# Side-chain preferences of a minibinder against NrdR

The surface that the binder covers on the transcriptional repressor NrdR from *Herpetosiphon aurantiacus* is formed mainly by helices near the C-terminus, together with a few loop residues. It mixes nonpolar side chains with acidic and basic ones. The binder is a helical miniprotein of 73 residues.

Target sequence: MRCPYCTGESAVIDTRELDNGETIRRRRRCKHCDRRFTTYERVESVNVMVVKKNGDREPYDREKLLRGLRVAAYKRPISADVIDTLVTEVEAALIAYDALEVPSSVIGEQVMERLRSLDEVAYIRFASVYRSFSDLGKLREAVEELMEKE

Starting binder sequence: SRFMREPVRKLNIRDLRYLILEVKKLIRQARARKRAARKKGRKPSEYDIELDEYNTWLLRVLQAELAKKLAAQ

Computed backbone of the complex, before any changes:
């Protein structure tokens, strides 16, 4: 791996497994400048800031999303494995989005698109409770415009 | 948009009644929290304002679909 200070080659001098084997921590030393640095290896995951409608920012939190989905799926025929797969697909879409900051509405749209094909009740319940990731204002505006025309 | 209308149209009467009850509960809870905040001299949270507005709209959509399905029986 290239040294972050001088771009020279580096060598691993120590390796540790963390988080039940899910993360590998490596201590490295540059062959050119002799500086040491630490790298972490894990399955690719989302590392983005979520930008809310009011401008507030928070880190993307997988567990927060999972909790919202479990609430939406309560007493529905949706297994935990299906929920985990859905979250993984949303995360893959966020990685493909390739931005450091993602509007909360984008995350909500990704979830709702996938929920719609799984279970209509869960889809509607998610929209009703999951404030951090839905674009409630745009939905309300669209319906109000239609109601005024009729 | 049209996103919510299609899923609502697919619901049967039983699911519509279930969701109407749940949405009414969410509205009551949000309004109760908004009242509690005002009683303490505080502004209601944006979360509770949005929950009240969205679910009030969603309740109208669900009730309209239920009425349509009951009339078709």
């Amino acid at each position: 791996m290239r040294c972050p200070y001088c771009t020279g080659e580096s060598a691993v001098i120590d390796t540790r497994e963390l988080d039940n084997g899910e993360t590998i921590r490596r201590r490295r030393r540059c062959k050119h400048c002799d500086r040491r640095f630490t790298t972490y290896e894990r399955v690719e995951s989302v590392n983005v800031m979520v930008v809310k409608k009011n401008g507030d920012r928070e880190p993307y939190d997988r567990e927060k999303l999972l909790r919202g989905l479990r609430v939406a799926a309560y007493k529905r025929p949706i297994s935990a494995d299906v929920i985990d797969t859905l979250v993984t697909e949303v995360e893959a879409a966020l990685i493909a989005y390739d931005a450091l900051e993602v509007p909360s509405s984008v995350i909500g749209e990704q979830v709702m698109e996938r929920l719609r094909s799984l279970d209509e009740v869960a889809y509607i319940r998610f929209a009703s409770v999951y404030r951090s990731f839905s674009d409630l204002g745009k939905l309300r505006e669209a319906v109000e415009e239609l109601m005024e025309k009729e | 948009s049209r996103f919510m209308r299609e899923p609502v149209r697919k619901l049967n009467i039983r699911d519509l009644r279930y969701l109407i009850l749940e949405v009414k509960k969410l509205i009551r809870q949000a309004r109760a929290r908004k009242r509690a905040a005002r009683k303490k001299g505080r502004k209601p949270s944006e979360y509770d304002i949005e929950l009240d507005e969205y679910n009030t709209w969603l309740l109208r959509v669900l009730q309209a679909e239920l009425a349509k399905k009951l009339a078709a029986q």

Every structure and binding outcome described here comes from computation rather than experiment. Each trial alters the running best, which is initially the starting design, a sequence with no reliably modelled placement on the target.

## Binder position 47 and the middle of helix 1

In trial 1, introducing Y47E into the binder leaves its predicted affinity essentially unchanged. Neither tyrosine nor glutamate at this helix 3 position yields a dependable pose, so there are no contacts to compare. The starting design is retained.

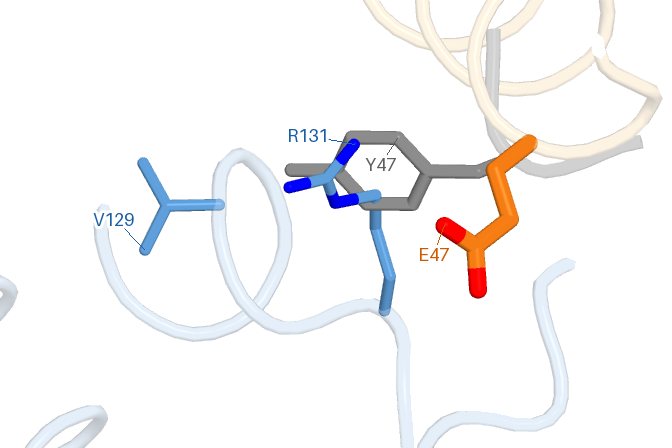
Y47E near target Val129 and Arg131, with the old side chain in gray, the new one in orange and target residues in blue. Each close-up shows one of several predicted models, with close polar atoms joined by dashes; the text counts only contacts that most of the models share.

Once Y47W is made in trial 2, the modelled interaction is strengthened. The binder now has a defined pose, with Trp47 resting against the target's Val129, and the broad indole ring plausibly offers that valine more nonpolar surface. This variant becomes the running best.

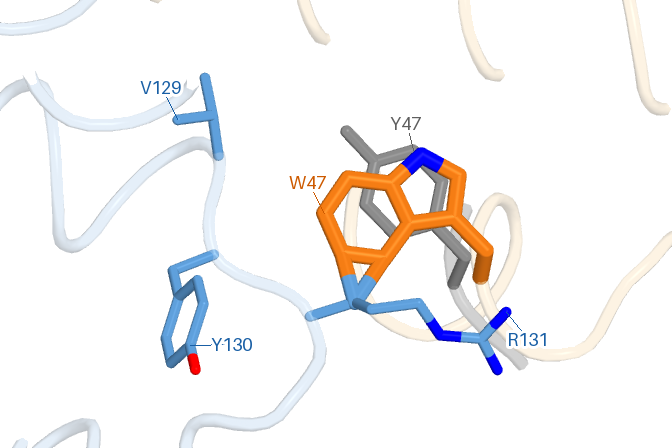
Y47W with target Val129, Tyr130 and Arg131.

Trial 3 combines P7A with W47E, and the variant is predicted to bind more tightly than the running best. In helix 1, Pro7 lies against target Arg116 and Tyr123, whereas Ala7 meets Glu120, Tyr123 and Ile124. The binder's Met4 also reaches target Ile124, while Glu47 gives up the tryptophan's contact and finds no lasting partner.

Since glutamate at position 47 makes no evident difference in trial 1, the gain over that variant can be assigned to P7A. Alanine restores a backbone amide hydrogen and probably lets helix 1 settle more regularly on the target. Both changes are carried forward.

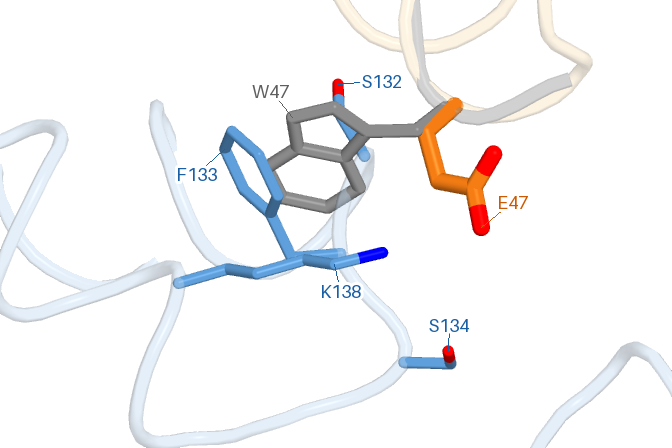
W47E with target Ser132, Phe133, Ser134 and Lys138, the old binder overlaid on the new pose.

Introducing V8F in trial 4 sharply decreases predicted affinity. The binder's Val8, in helix 1, only grazes target Ile124, yet with phenylalanine the complex can no longer be placed reliably. Light contact need not mean spare room, and the ring may simply be too large.

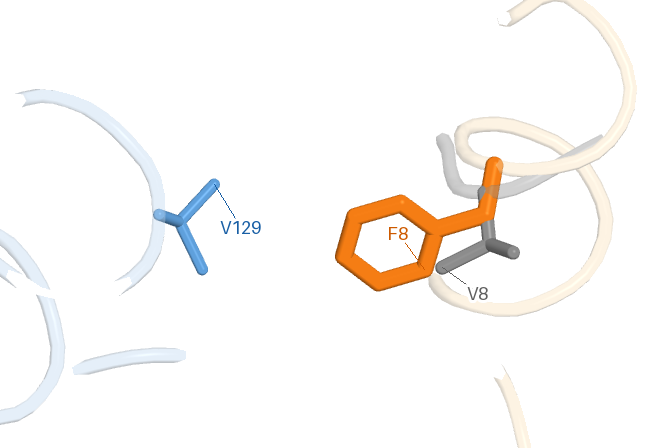
V8F with target Val129, the old binder overlaid on the new pose.

With E47T in trial 5, the computed interaction stays about as strong as in the running best. Unlike the unpartnered glutamate, Thr47 touches target Phe133. Binder Tyr18 also meets target Val121, and binder Lys25 hydrogen-bonds to the target backbone at Leu146 and Glu148. However, target Glu120 loses its contact with binder Ala7 and its salt bridge to Lys10. The gains and losses may cancel, and Glu47 stays.

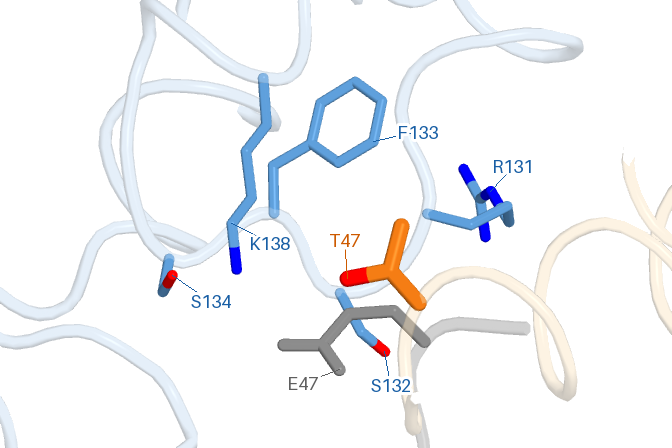
E47T with target Arg131, Ser132, Phe133, Ser134 and Lys138.

## Helices 1 and 2 against the target's helical face

The M4P variant of trial 6 is predicted to bind far less tightly than the running best. Met4 in helix 1 lies across target Tyr123 and Ile124, but proline only skims Tyr123. The pose shifts: binder Phe3 moves from target Arg116 to Tyr123, binder Glu6 pairs with Arg116, and binder Leu11 meets target Val121. These contacts do not compensate, probably because proline both removes a long nonpolar side chain and constrains the backbone.

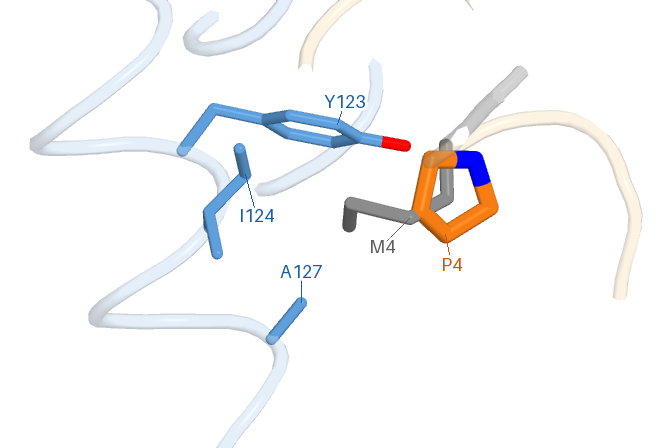
M4P with target Tyr123, Ile124 and Ala127.

In trial 7, introducing F3A leaves predicted affinity about the same, and the change is not kept. Alanine maintains the phenylalanine's contact with target Arg116, suggesting that the ring is dispensable. In the shifted pose, binder Arg5 forms a salt bridge with target Glu145 but approaches the like-charged Lys149, and binder Ala7 leaves target Ile124.

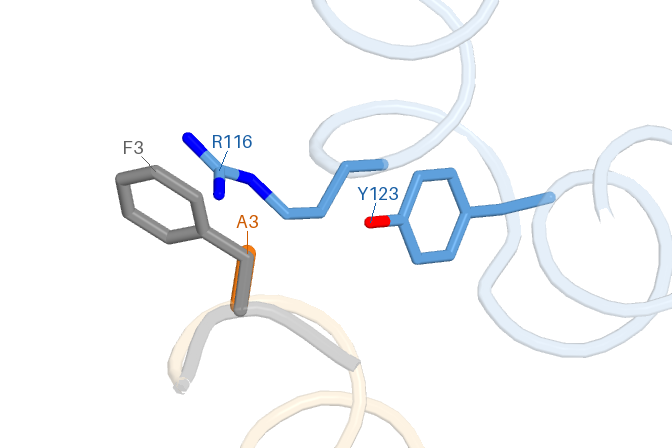
F3A with target Arg116 and Tyr123, the old binder overlaid on the new pose.

Once E22S and Q29N are made in helix 2 in trial 8, the modelled interaction is undermined. Binder Glu22 forms a salt bridge with target Arg125, which the short, neutral serine scarcely reaches. Position 29 has no consistent partner in either form. As the binder shifts, its Ser1 and Met4 gain target Lys138 and Leu139, respectively, but its Leu26 leaves target Ser128 and its Glu50 loses a salt bridge to target Lys53. Removing the Glu22 charge is the likelier cause, although neither change is tested alone.

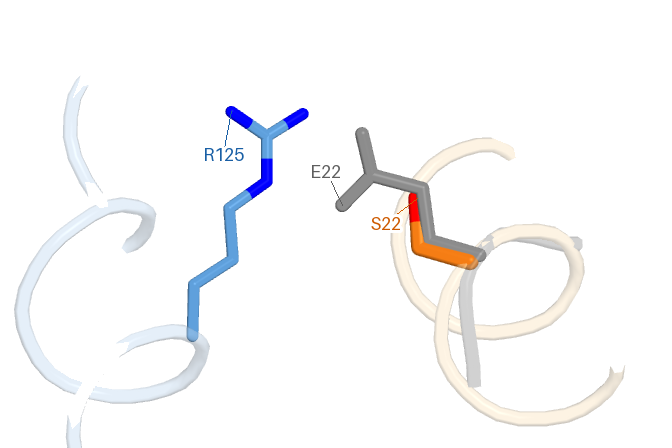
E22S with target Arg125, the old binder overlaid on the new pose.

In trial 9, the variant carrying M4S and A7V is expected to bind less tightly than the running best. Ser4 trades the methionine's packing on target Tyr123 and Ile124 for glancing contacts with Arg116 and Leu146. Val7 keeps the alanine's partners and adds target Arg116. The binder moves, gaining a salt bridge from its Arg2 to target Glu109 but losing the one from its Glu50 to Lys53, along with packing by its Phe3 and Leu11. A need for methionine would agree with trial 6, but the valine may also contribute.

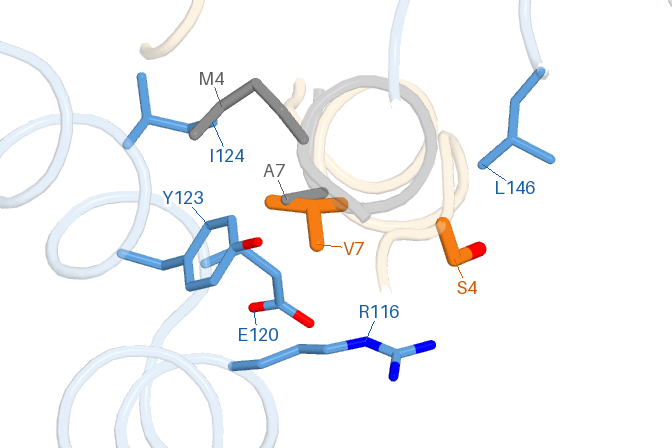
M4S and A7V with target Arg116, Glu120, Tyr123, Ile124 and Leu146, the old binder overlaid on the new pose.

Introducing A7M in trial 10 decreases predicted affinity. Methionine retains target Glu120 and Tyr123 but exchanges Ile124 for Arg116. The displaced binder gains N-terminal contacts with target Ala142 and Glu145, while its Lys10 and Glu50 lose their salt bridges. Position 7 appears to suit a small, helix-favoring residue that lets the two surfaces approach closely.

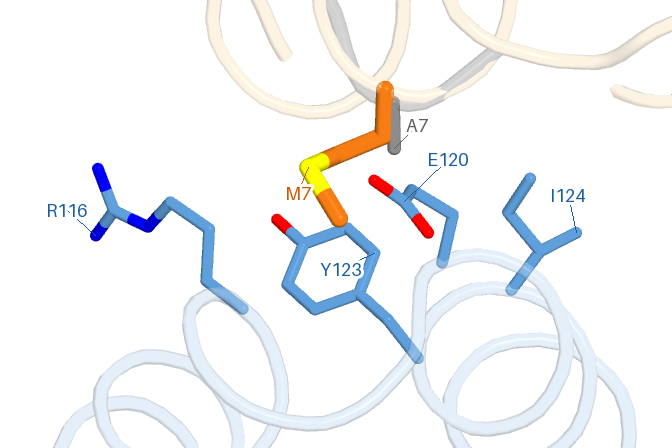
A7M with target Arg116, Glu120, Tyr123 and Ile124, the old binder overlaid on the new pose.

Once Y18Q is made in trial 11, the computed interaction is strengthened. Tyrosine and glutamine at this helix 2 position both merely brush target Arg125, and although the pose shifts, the contacts do not explain the gain. Gln18 joins Ala7 and Glu47 in the running best.

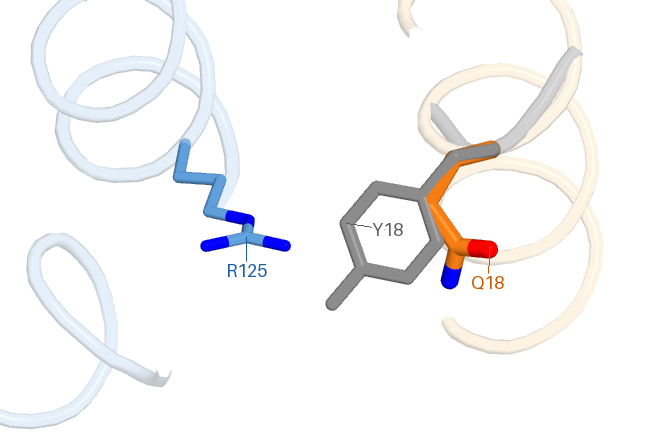
Y18Q with target Arg125, the old binder overlaid on the new pose.

The F3R variant of trial 12 is predicted to bind about as tightly as the running best and is not retained. Arg3 still lies against target Arg116, now bringing like charges together. As the pose shifts, binder Ala7 loses target Glu120 and Ile124, while binder Leu19, Lys25 and Leu26 gain target Val121, Glu145 and Leu146, respectively. Closer engagement by helix 2 may offset the cost in helix 1.

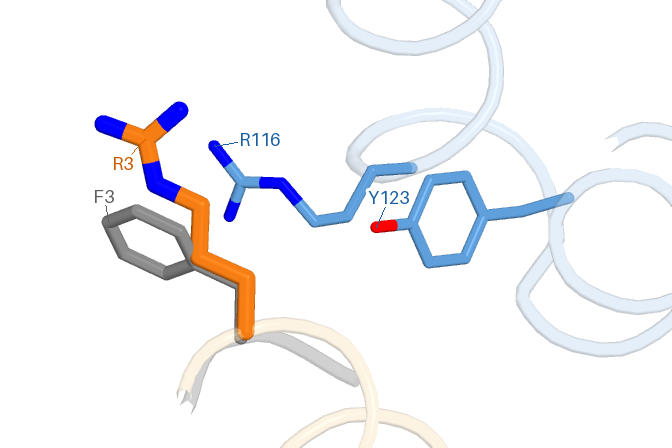
F3R with target Arg116 and Tyr123, the old binder overlaid on the new pose.

## Helix 3 and the binder's loops

In trial 13, introducing E50T into helix 3 decreases predicted affinity. In the running best, Glu50 makes only marginal contact with target Lys53 and Arg131. Threonine instead meets target Leu136, and the binder's Ser1 and Arg5 add packing near the target's C-terminus. A carboxylate probably suits this basic patch because opposite charges attract even without close contact.

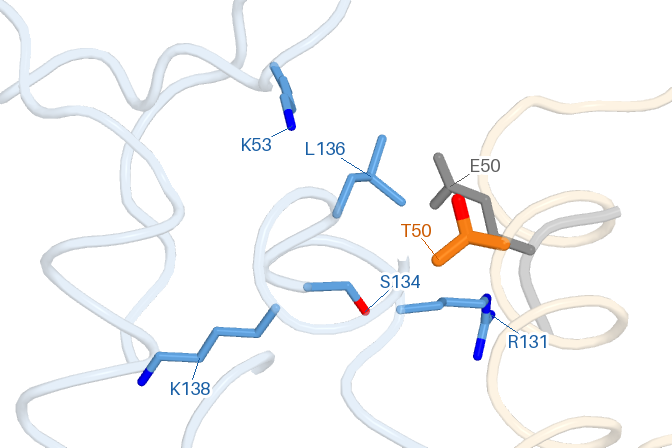
E50T with target Lys53, Arg131, Ser134, Leu136 and Lys138.

With S1K in trial 14, the modelled interaction keeps roughly the same strength, so Ser1 stays. Neither residue at the binder's N-terminus holds a persistent target contact. Elsewhere, binder Glu47 gains hydrogen bonds to target Ser132 and Ser134, while binder Ala7 and Lys10 part from target Ile124 and Glu120, respectively.

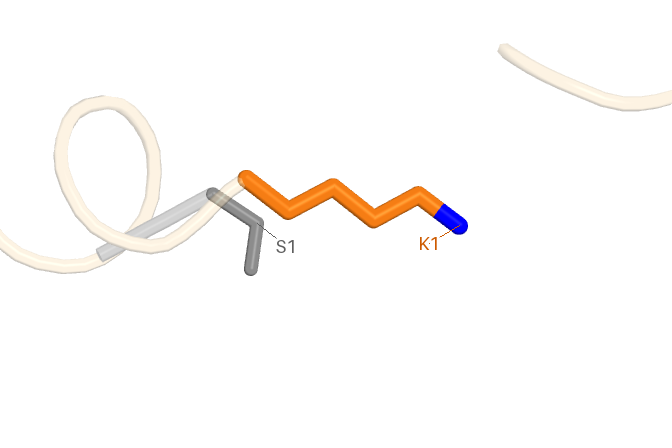
S1K with the old binder overlaid on the new pose and no target residue near enough to draw.

The N55Y variant of trial 15 is predicted to bind far less tightly than the running best. Asn55 in helix 3 sits against target Ser128 and hydrogen-bonds to its backbone, whereas tyrosine keeps only the packing. The binder shifts, its Leu26 loses target Ser128 and Val129, and its Lys10 loses Glu120. New contacts with target Val121 and Glu145 do not make up the difference. The compact amide seems to provide a bonding geometry that the bulky phenol cannot reproduce.

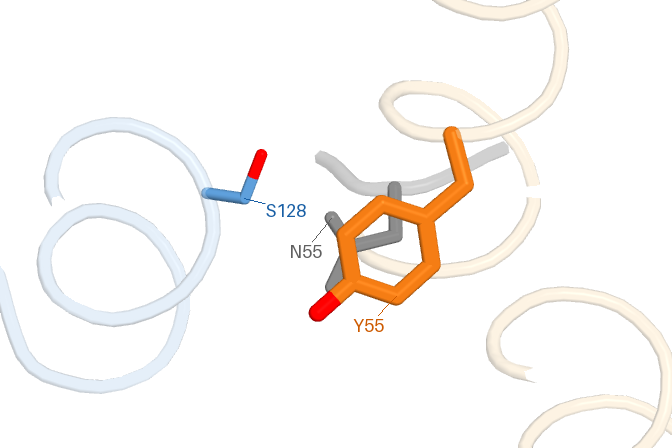
N55Y with target Ser128.

Introducing L11T in trial 16 increases predicted affinity, and the change is kept. Leu11, in the loop between helices 1 and 2, presses on target Ile124, whereas threonine lightly touches Glu120, Val121 and Ile124. Binder Leu19 gains target Val121, and the salt bridge from binder Lys10 to target Glu120 is lost. The smaller residue may let helix 2 seat better, although the same Leu19 contact appears without a net benefit in trials 12 and 15.

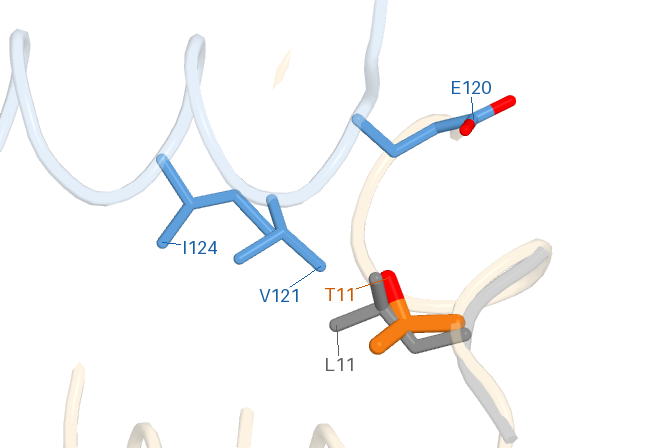
L11T with target Glu120, Val121 and Ile124, the old binder overlaid on the new pose.

## The interface as a whole

The best design overall is that of trial 16, which differs from the start by P7A, L11T, Y18Q and Y47E. It has a confidently modelled interface and is predicted to bind far better than the starting design.

Final binder sequence: SRFMREAVRKTNIRDLRQLILEVKKLIRQARARKRAARKKGRKPSEEDIELDEYNTWLLRVLQAELAKKLAAQ

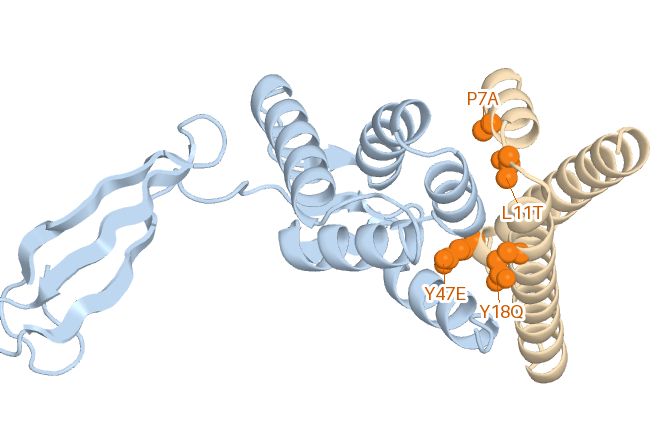
The final complex, with the target in pale blue, the binder in pale orange and side chains that differ from the start as orange spheres.

The predictions favor a binder that covers the target's helical stretch from Val121 to Val129 with largely nonpolar side chains. Binder Met4, Ala7, Val8, Leu19 and Leu58 gather around target Ile124, while binder Leu26, Leu51 and Tyr54 cover target Ala127 to Val129. The trials support a long nonpolar side chain at binder position 4, alanine at 7, a compact residue at 8 and an asparagine at 55 that can bond to the backbone of target Ser128.

Around this core, the models favor complementary charges. Binder Asp15, Glu22 and Glu50 pair with target Arg76, Arg125 and Lys53, respectively, and binder Lys25 pairs with target Glu145, although only Glu50 is tested alone. Smaller polar residues are preferred over leucine at binder position 11 and tyrosine at 18. Positions 1 and 3 tolerate the alternatives tried, position 47 accepts glutamate or threonine once Ala7 is present, and the binder's Lys10 salt bridge appears expendable.

The predictions argue against proline at binder positions 4 and 7, bulky replacements at 7, 8 and 55, and removal of the acidic side chain at 50 and probably 22, even when such changes create new contacts elsewhere.